The target is the flagellar secretion chaperone FliS from a Clostridia bacterium.

Target sequence: MSLAYNPYSQYKKQAVTTANPGKLLIMLFDGALKFSGRARLAIEENDIEQANNYIKKCQDIIDELTSSLNMDYEISKQLYPLYEYINHQFLQANIHKDTRFLDEADKLLRDFRATWLEASKIVKKSGGELGEQS

Starting minibinder sequence: MSSKEEARKFTKEFFEEAKKNGVSKRDALIMLALYVMALQQLPPKEADKLAPRLQAILFEAVRKGAKLEDMPDVYKELMKIVEEFKKENQ

Structure prediction before any mutation:
């Protein structure tokens, strides 16, 4: 599956104009996982400068996920601690240059991605039953 | 009782009920995602008013042992409530 949309700044502009929030979430999860993988390689090669750069990009994406939560919804208050935990794992990875913190962050990101992807399919099937052409 | 404590209590009770009825953690998470997607069709104040009705649908699904194949029907029930609310308040 292609990661065609992945500069952070382009995501911000698309988020303002896009009607499909589930697609935007999947793109953010994929972006964070991509940069986490690059950070892992950088840590393994002892390239501290690149490790810092990629982990910071991961944290920026988690910050975007967190800021996209509308705290006026009560359910968003349940999601906030989970995103905070992921961001903390990236912070710890950067401080310690230890890929085990990236592993923990990746595991949660993949679980969230899989959950939202499956939910999006279910919503689409429900809409497809009502109209074939939408 | 504050709405924050009610939301925290709902989440805990929902996962406990899912476990009791053999609904996997993954399937329970999918139901919560569908619930979030349904609530997000409404402004936050309206979503909060409707949340207990949608939560009741989730508990009923869990008590019936809902599986992945049941999720489209669960979502249709959630959206029926949301669409009725929109119609009455538009």
């Amino acid at each position: 599956m292609s990661l065609a949309y992945n500069p952070y700044s382009q995501y911000k502009k698309q988020a303002v104009t896009t009607a499909n929030p589930g697609k935007l979430l999947i793109m953010l999860f994929d972006g964070a996982l991509k940069f986490s993988g690059r950070a892992r390689l950088a840590i393994e090669e002892n390239d501290i400068e690149q490790a810092n750069n990629y982990i910071k990009k991961c944290q920026d994406i988690i910050d975007e996920l967190t800021s996209s939560l509308n705290m006026d919804y009560e359910i968003s208050k349940q999601l906030y601690p989970l995103y905070e935990y992921i961001n903390h794992q990236f912070l710890q990875a950067n401080i310690h240059k230890d890929t085990r913190f990236l592993d923990e962050a990746d595991k949660l990101l993949r679980d969230f991605r899989a959950t939202w992807l499956e939910a999006s399919k279910i919503v689409k099937k429900s809409g497809g039953e009502l109209g074939e052409q939408s | 009782m504050s709405s924050k404590e009610e939301a925290r209590k709902f989440t805990k009770e929902f996962f406990e009920e899912a476990k009791k009825n053999g609904v996997s953690k993954r399937d329970a998470l999918i139901m919560l995602a569908l619930y979030v997607m349904a609530l997000q069709q409404l402004p936050p104040k309206e979503a909060d008013k409707l949340a207990p009705r949608l939560q009741a649908i989730l508990f009923e699904a869990v008590r019936k042992g809902a599986k992945l194949e049941d999720m489209p029907d669960v979502y249709k029930e959630l959206m029926k409530i949301v669409e009725e609310f929109k119609k009455e308040n538009q």

All structures and binding outcomes here are computed predictions, not measurements.

## Step 1

Q: What does V36I + D48N do to the starting design?

A: It is predicted to boost binding greatly, and the result becomes the parent for further changes. In binder helix 3, D48 sat near the target's E74, acid against acid. Neutral N48 removes that likely repulsion and hydrogen-bonds to the target backbone at D72 and E74. In helix 2, the larger I36 keeps target I75 and W116 and also reaches L79. Either change, or both, could account for the gain.

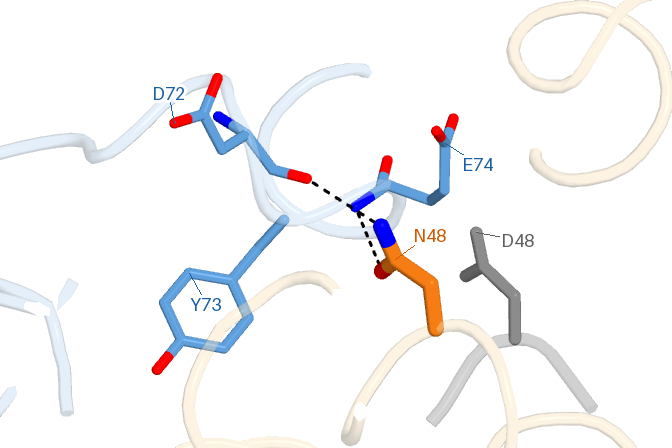
D48N beside target D72, Y73 and E74, with the old side chain gray, the new one orange and target residues blue. These views use one predicted model apiece and draw its polar contacts as dashes; a bond that most other predictions lack is treated as absent in the text.

## Step 2

Q: How does I30L + Y35F, in helix 2, fare?

A: Predicted binding is weaker, so the parent stays. L30 extends from target E118 to T115 and A119, while F35 still meets target I75 without the tyrosine hydroxyl. The binder shifts, gaining a salt bridge from its R26 to target D111, and its Y75 replaces M71 against target I122. These contacts do not clearly explain the decline.

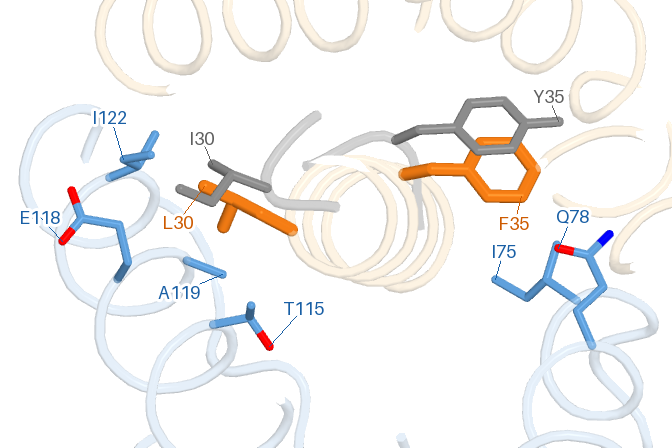
I30L + Y35F with target I75, Q78, T115, E118, A119 and I122.

## Step 3

Q: What follows from L34A + L39I in the same helix?

A: The design is far inferior by the score and is dropped. L34 lay against target A119 and I122, whereas alanine only grazes A119. I39 touches target I75 as leucine did, and binder L68 leaves target E118. Lost hydrophobic coverage at position 34 is the likelier cause.

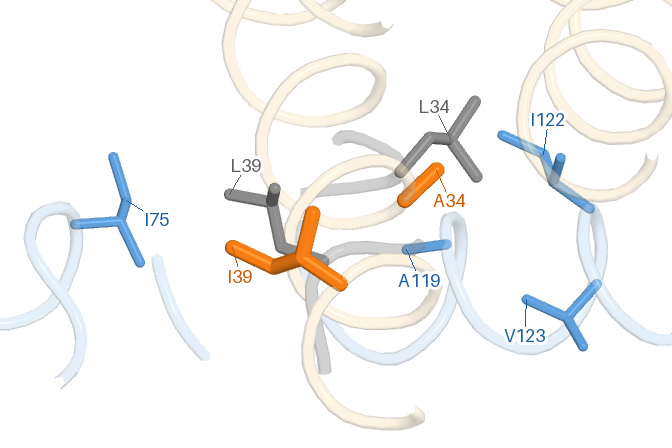
L34A + L39I with target I75, A119, I122 and V123.

## Step 4

Q: What is the effect of L29I + M71Y?

A: The predicted effect is negative, and neither change is kept. I29 firms up a faint contact with target T115, and Y71 in helix 4 meets target I122 as methionine did. The binder moves, bringing its I30 onto target T115 and A119. The stiffer side chains may fit less comfortably, but the contacts show no obvious defect.

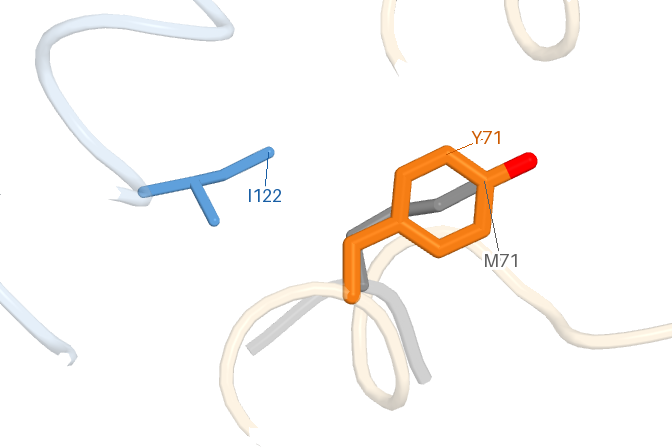
M71Y next to target I122.

## Step 5

Q: What happens with S3R + T11Q in helix 1?

A: Predicted binding is about the same, and the parent stands. Both original residues scarcely reached the target. Now R3 forms a salt bridge with target E74 and Q11 hydrogen-bonds to target Q78. Such polar bonds compete with water, which may be why they bring no net gain.

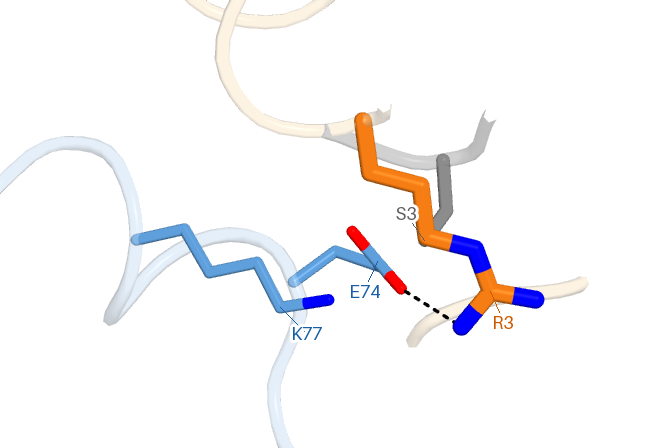
S3R near target E74 and K77.

## Step 6

Q: How does S3N + K76L compare with the parent?

A: It is roughly level by the score and is not adopted. N3 rests against target K77, and L76 in helix 4 makes fuller contact with target S126 than lysine did. Added contact at these positions seems to matter little.

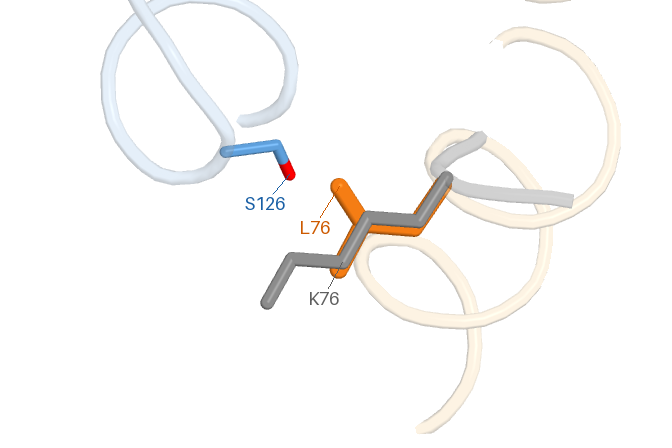
K76L beside target S126.

## Step 7

Q: What comes of A7T + L29K + P72V?

A: This design is predicted to bind more tightly and becomes the parent. T7 in helix 1 keeps target Q78 and adds I75. Where L29 only brushed target T115, the long, positive K29 forms a salt bridge with target D111. In helix 4, V72 trades proline's contact with target I122 for K125 and S126, while binder L68 loses target E118. The charge pair is a plausible contributor, though no change is tested alone.

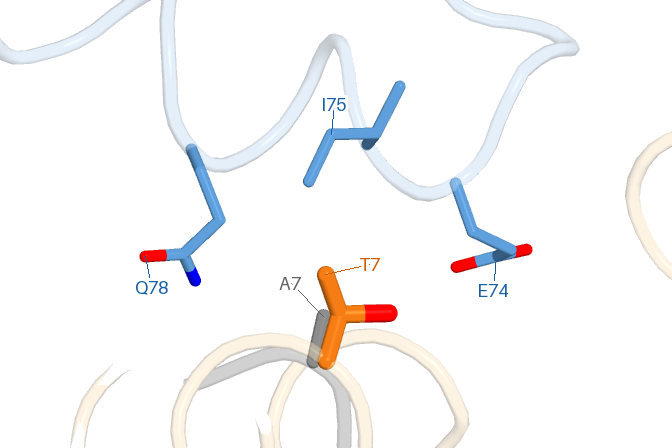
A7T with target E74, I75 and Q78.

## Step 8

Q: How does the new parent respond to A33G + Y75K?

A: Predicted binding is much weaker, and the pair is discarded. Glycine removes the methyl group that sat against target W116 and tends to loosen helices. K75 keeps tyrosine's target partners, V123 and S126, and hydrogen-bonds to the latter, but lacks its broad ring. Binder S3, M37 and V72 lose target E74, V123 and K125 respectively. A new salt bridge from binder R26 to target E118 apparently cannot compensate.

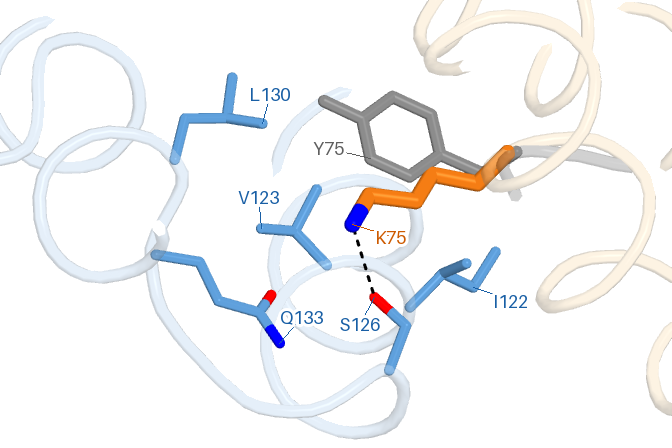
Y75K among target I122, V123, S126, L130 and Q133.

## Step 9

Q: What about R8H + V72Q?

A: The predicted effect is about neutral, leaving the parent in place. H8 in helix 1 touches target Q78 as arginine did. Q72 stays against target K125 and exchanges the S126 contact for a hydrogen bond to E129, seemingly an even trade.

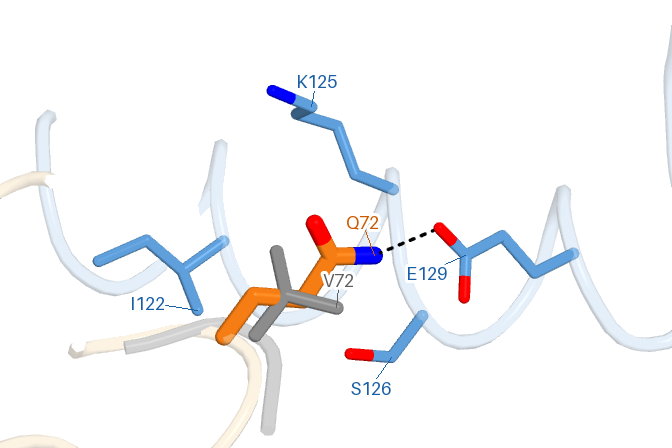
V72Q with target I122, K125, S126 and E129.

## Step 10

Q: Where does I30V + A47V lead?

A: It is predicted to diminish binding sharply and is set aside. V30 touches target T115 and A119 as well as E118, and V47 in helix 3 still meets target Y73. However, binder N48 loses its hydrogen bonds to the target backbone, and binder Y35 leaves target I75. The extra bulk at 47 may push its neighbor N48 out of position.

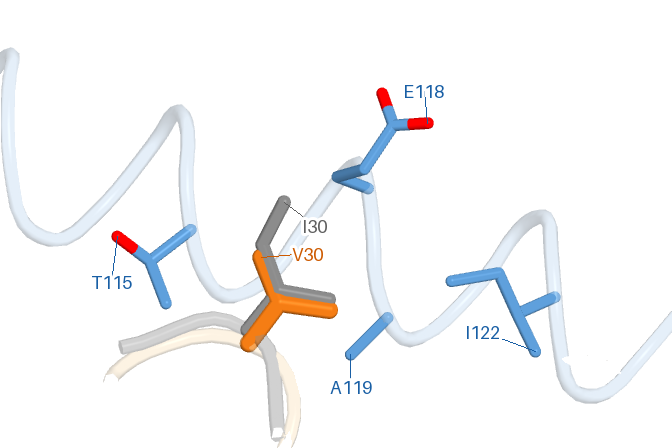
I30V with target T115, E118, A119 and I122.

## Step 11

Q: What does M71L + V72E do in helix 4?

A: Predicted binding hardly moves, so the parent is retained. L71 preserves the hydrophobic contact with target I122, and binder I30 gains target A119. E72 lies against the target's positive K125 but also near its negative E129, so attraction and repulsion may cancel.

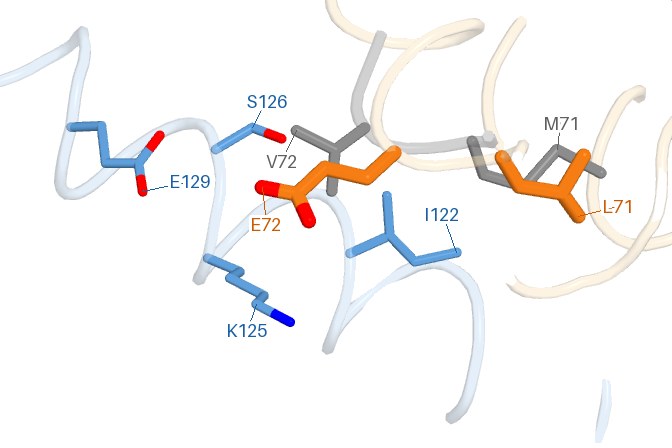
M71L + V72E with target I122, K125, S126 and E129.

## Step 12

Q: How does A33M + A47K turn out?

A: The design is predicted to bind far more weakly and is not kept. M33 reaches target F112, T115 and A119 besides W116, while K47 gives up target Y73 and only skims D72 and E74. The binder shifts, and its T7 and Y35 come off target I75. Both alanines probably occupy tight spaces where long side chains force a rearrangement.

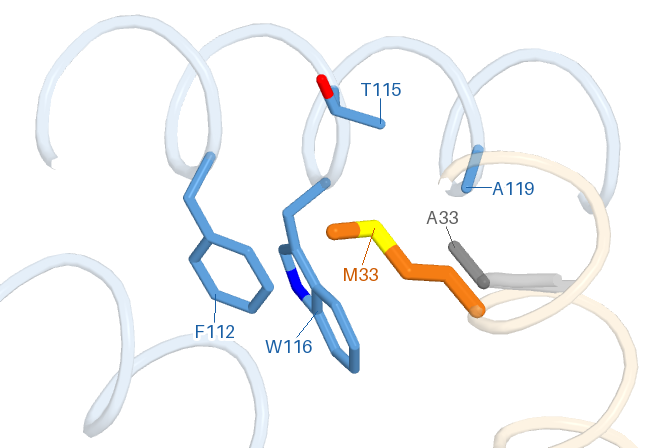
A33M among target F112, T115, W116 and A119.

## Step 13

Q: What is the result of T7L + L34R?

A: The predicted effect is strongly negative, and the parent remains. L7 touches target E74, K77 and Q78, with a backbone hydrogen bond to Q78, but loses I75. R34 still lies against target A119 and I122, and binder M37 loses target V123. Placing a charge on that nonpolar patch is probably costly, though T7L may share the blame.

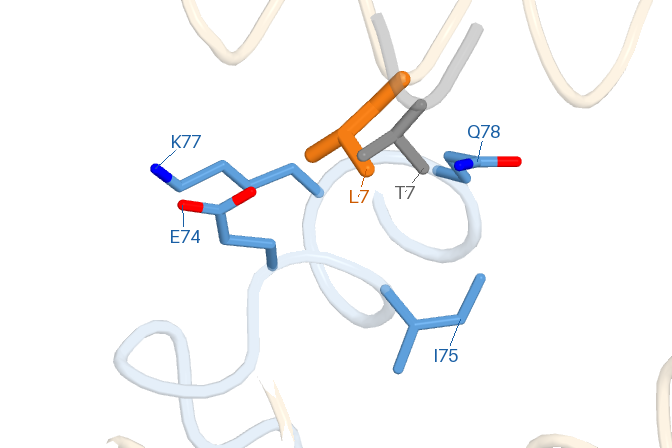
T7L with target E74, I75, K77 and Q78.

## Step 14

Q: How does Y35F + P43Y + N48K fare?

A: It is much inferior by the score and goes no further. F35 keeps target I75, and loop position 43 stays at the fringe of target Y73. K48 has no lasting target contact, so asparagine's hydrogen bonds to the backbone of target D72 and E74 vanish. That is the most likely explanation.

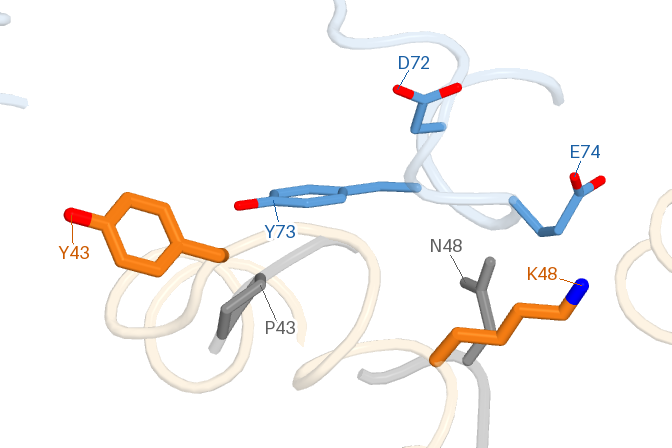
P43Y + N48K near target D72, Y73 and E74.

## Step 15

Q: What happens with T11I + M71L?

A: Predicted binding is stronger, making this the new parent. In the previous one, T11 hydrogen-bonded to target Q78. I11 gives up that bond but still touches Q78 and reaches the hydrophobic I75. L71 stays on target I122, binder K4 gains a backbone hydrogen bond to target Q78, and binder I30 gains target A119. M71L was neutral alongside V72E, which points toward T11I without isolating it.

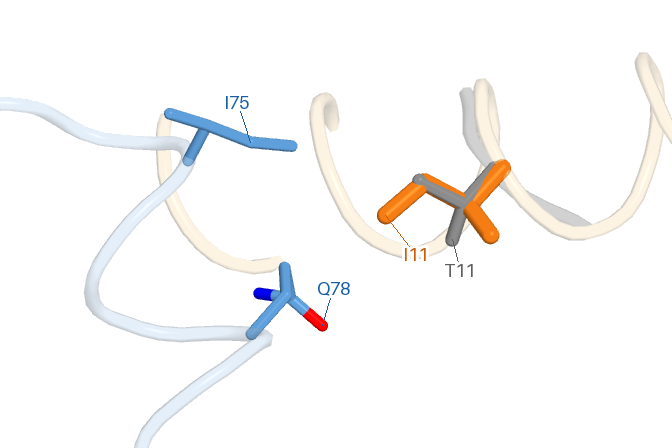
T11I beside target I75 and Q78.

## Step 16

Q: What is the effect of R26V + V72S?

A: The design about ties with the parent by the score and is not carried forward. R26 in helix 2 was only marginally in touch with target E118, and valine finds no stable partner. The smaller S72 leaves target K125 and merely brushes I122 and S126. Neither side chain appears essential.

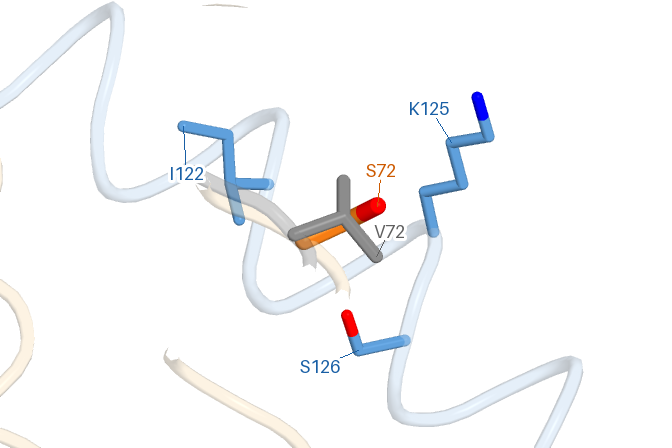
V72S with target I122, K125 and S126.

## Step 17

Q: What does A47R + Y75R do?

A: It is predicted to diminish binding greatly, and the parent stays. R47 loses target Y73 and finds no replacement. The binder shifts, with R75 leaving target V123 for a salt bridge to E104, close to the like-charged K107. Binder K4 loses target K77 and Q78, and binder T7 loses target I75. Long, charged side chains seem ill suited to the original sites.

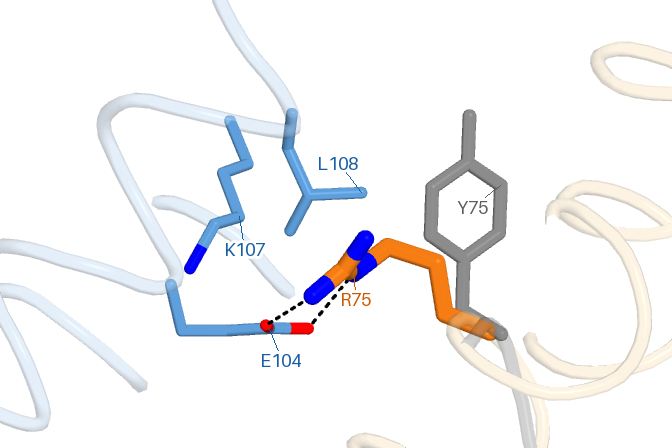
Y75R with target E104, K107 and L108, the old binder laid onto the new pose.

## The final design

The best design comes from step 15 and carries A7T + T11I + L29K + V36I + D48N + M71L + P72V. It is predicted to bind far more tightly than the start, with a confidently modelled interface.

Final sequence: MSSKEETRKFIKEFFEEAKKNGVSKRDAKIMLALYIMALQQLPPKEANKLAPRLQAILFEAVRKGAKLEDLVDVYKELMKIVEEFKKENQ

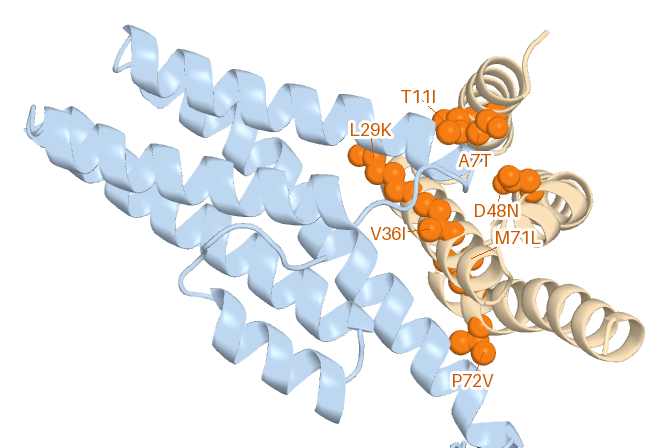
The whole final complex, target pale blue and binder pale orange, with side chains that differ from the start as orange spheres.

## What this target wants

The predictions favor hydrophobic coverage of two target patches. Binder T7, I11, Y35 and I36 gather around target I75. Binder I30, A33, L34, I36, M37, L71 and Y75 cover the target helix bearing W116, A119, I122 and V123. Among polar residues, they favor a neutral asparagine at binder position 48 to bond with the backbone of target D72 and E74, and possibly lysine at 29 opposite target D111.

Because changes came in groups, preferences at single positions are inferred. On the binder, the predictions favor keeping alanine at 33 and 47, leucine at 34, isoleucine at 30 and tyrosine at 35 and 75. They disfavor a charge at 34, 48 or 75, shrinking 33 or 34, and enlarging 33 or 47. Binder positions 3, 8, 26, 72 and 76 appear tolerant, and extra polar bonds there bring little predicted benefit.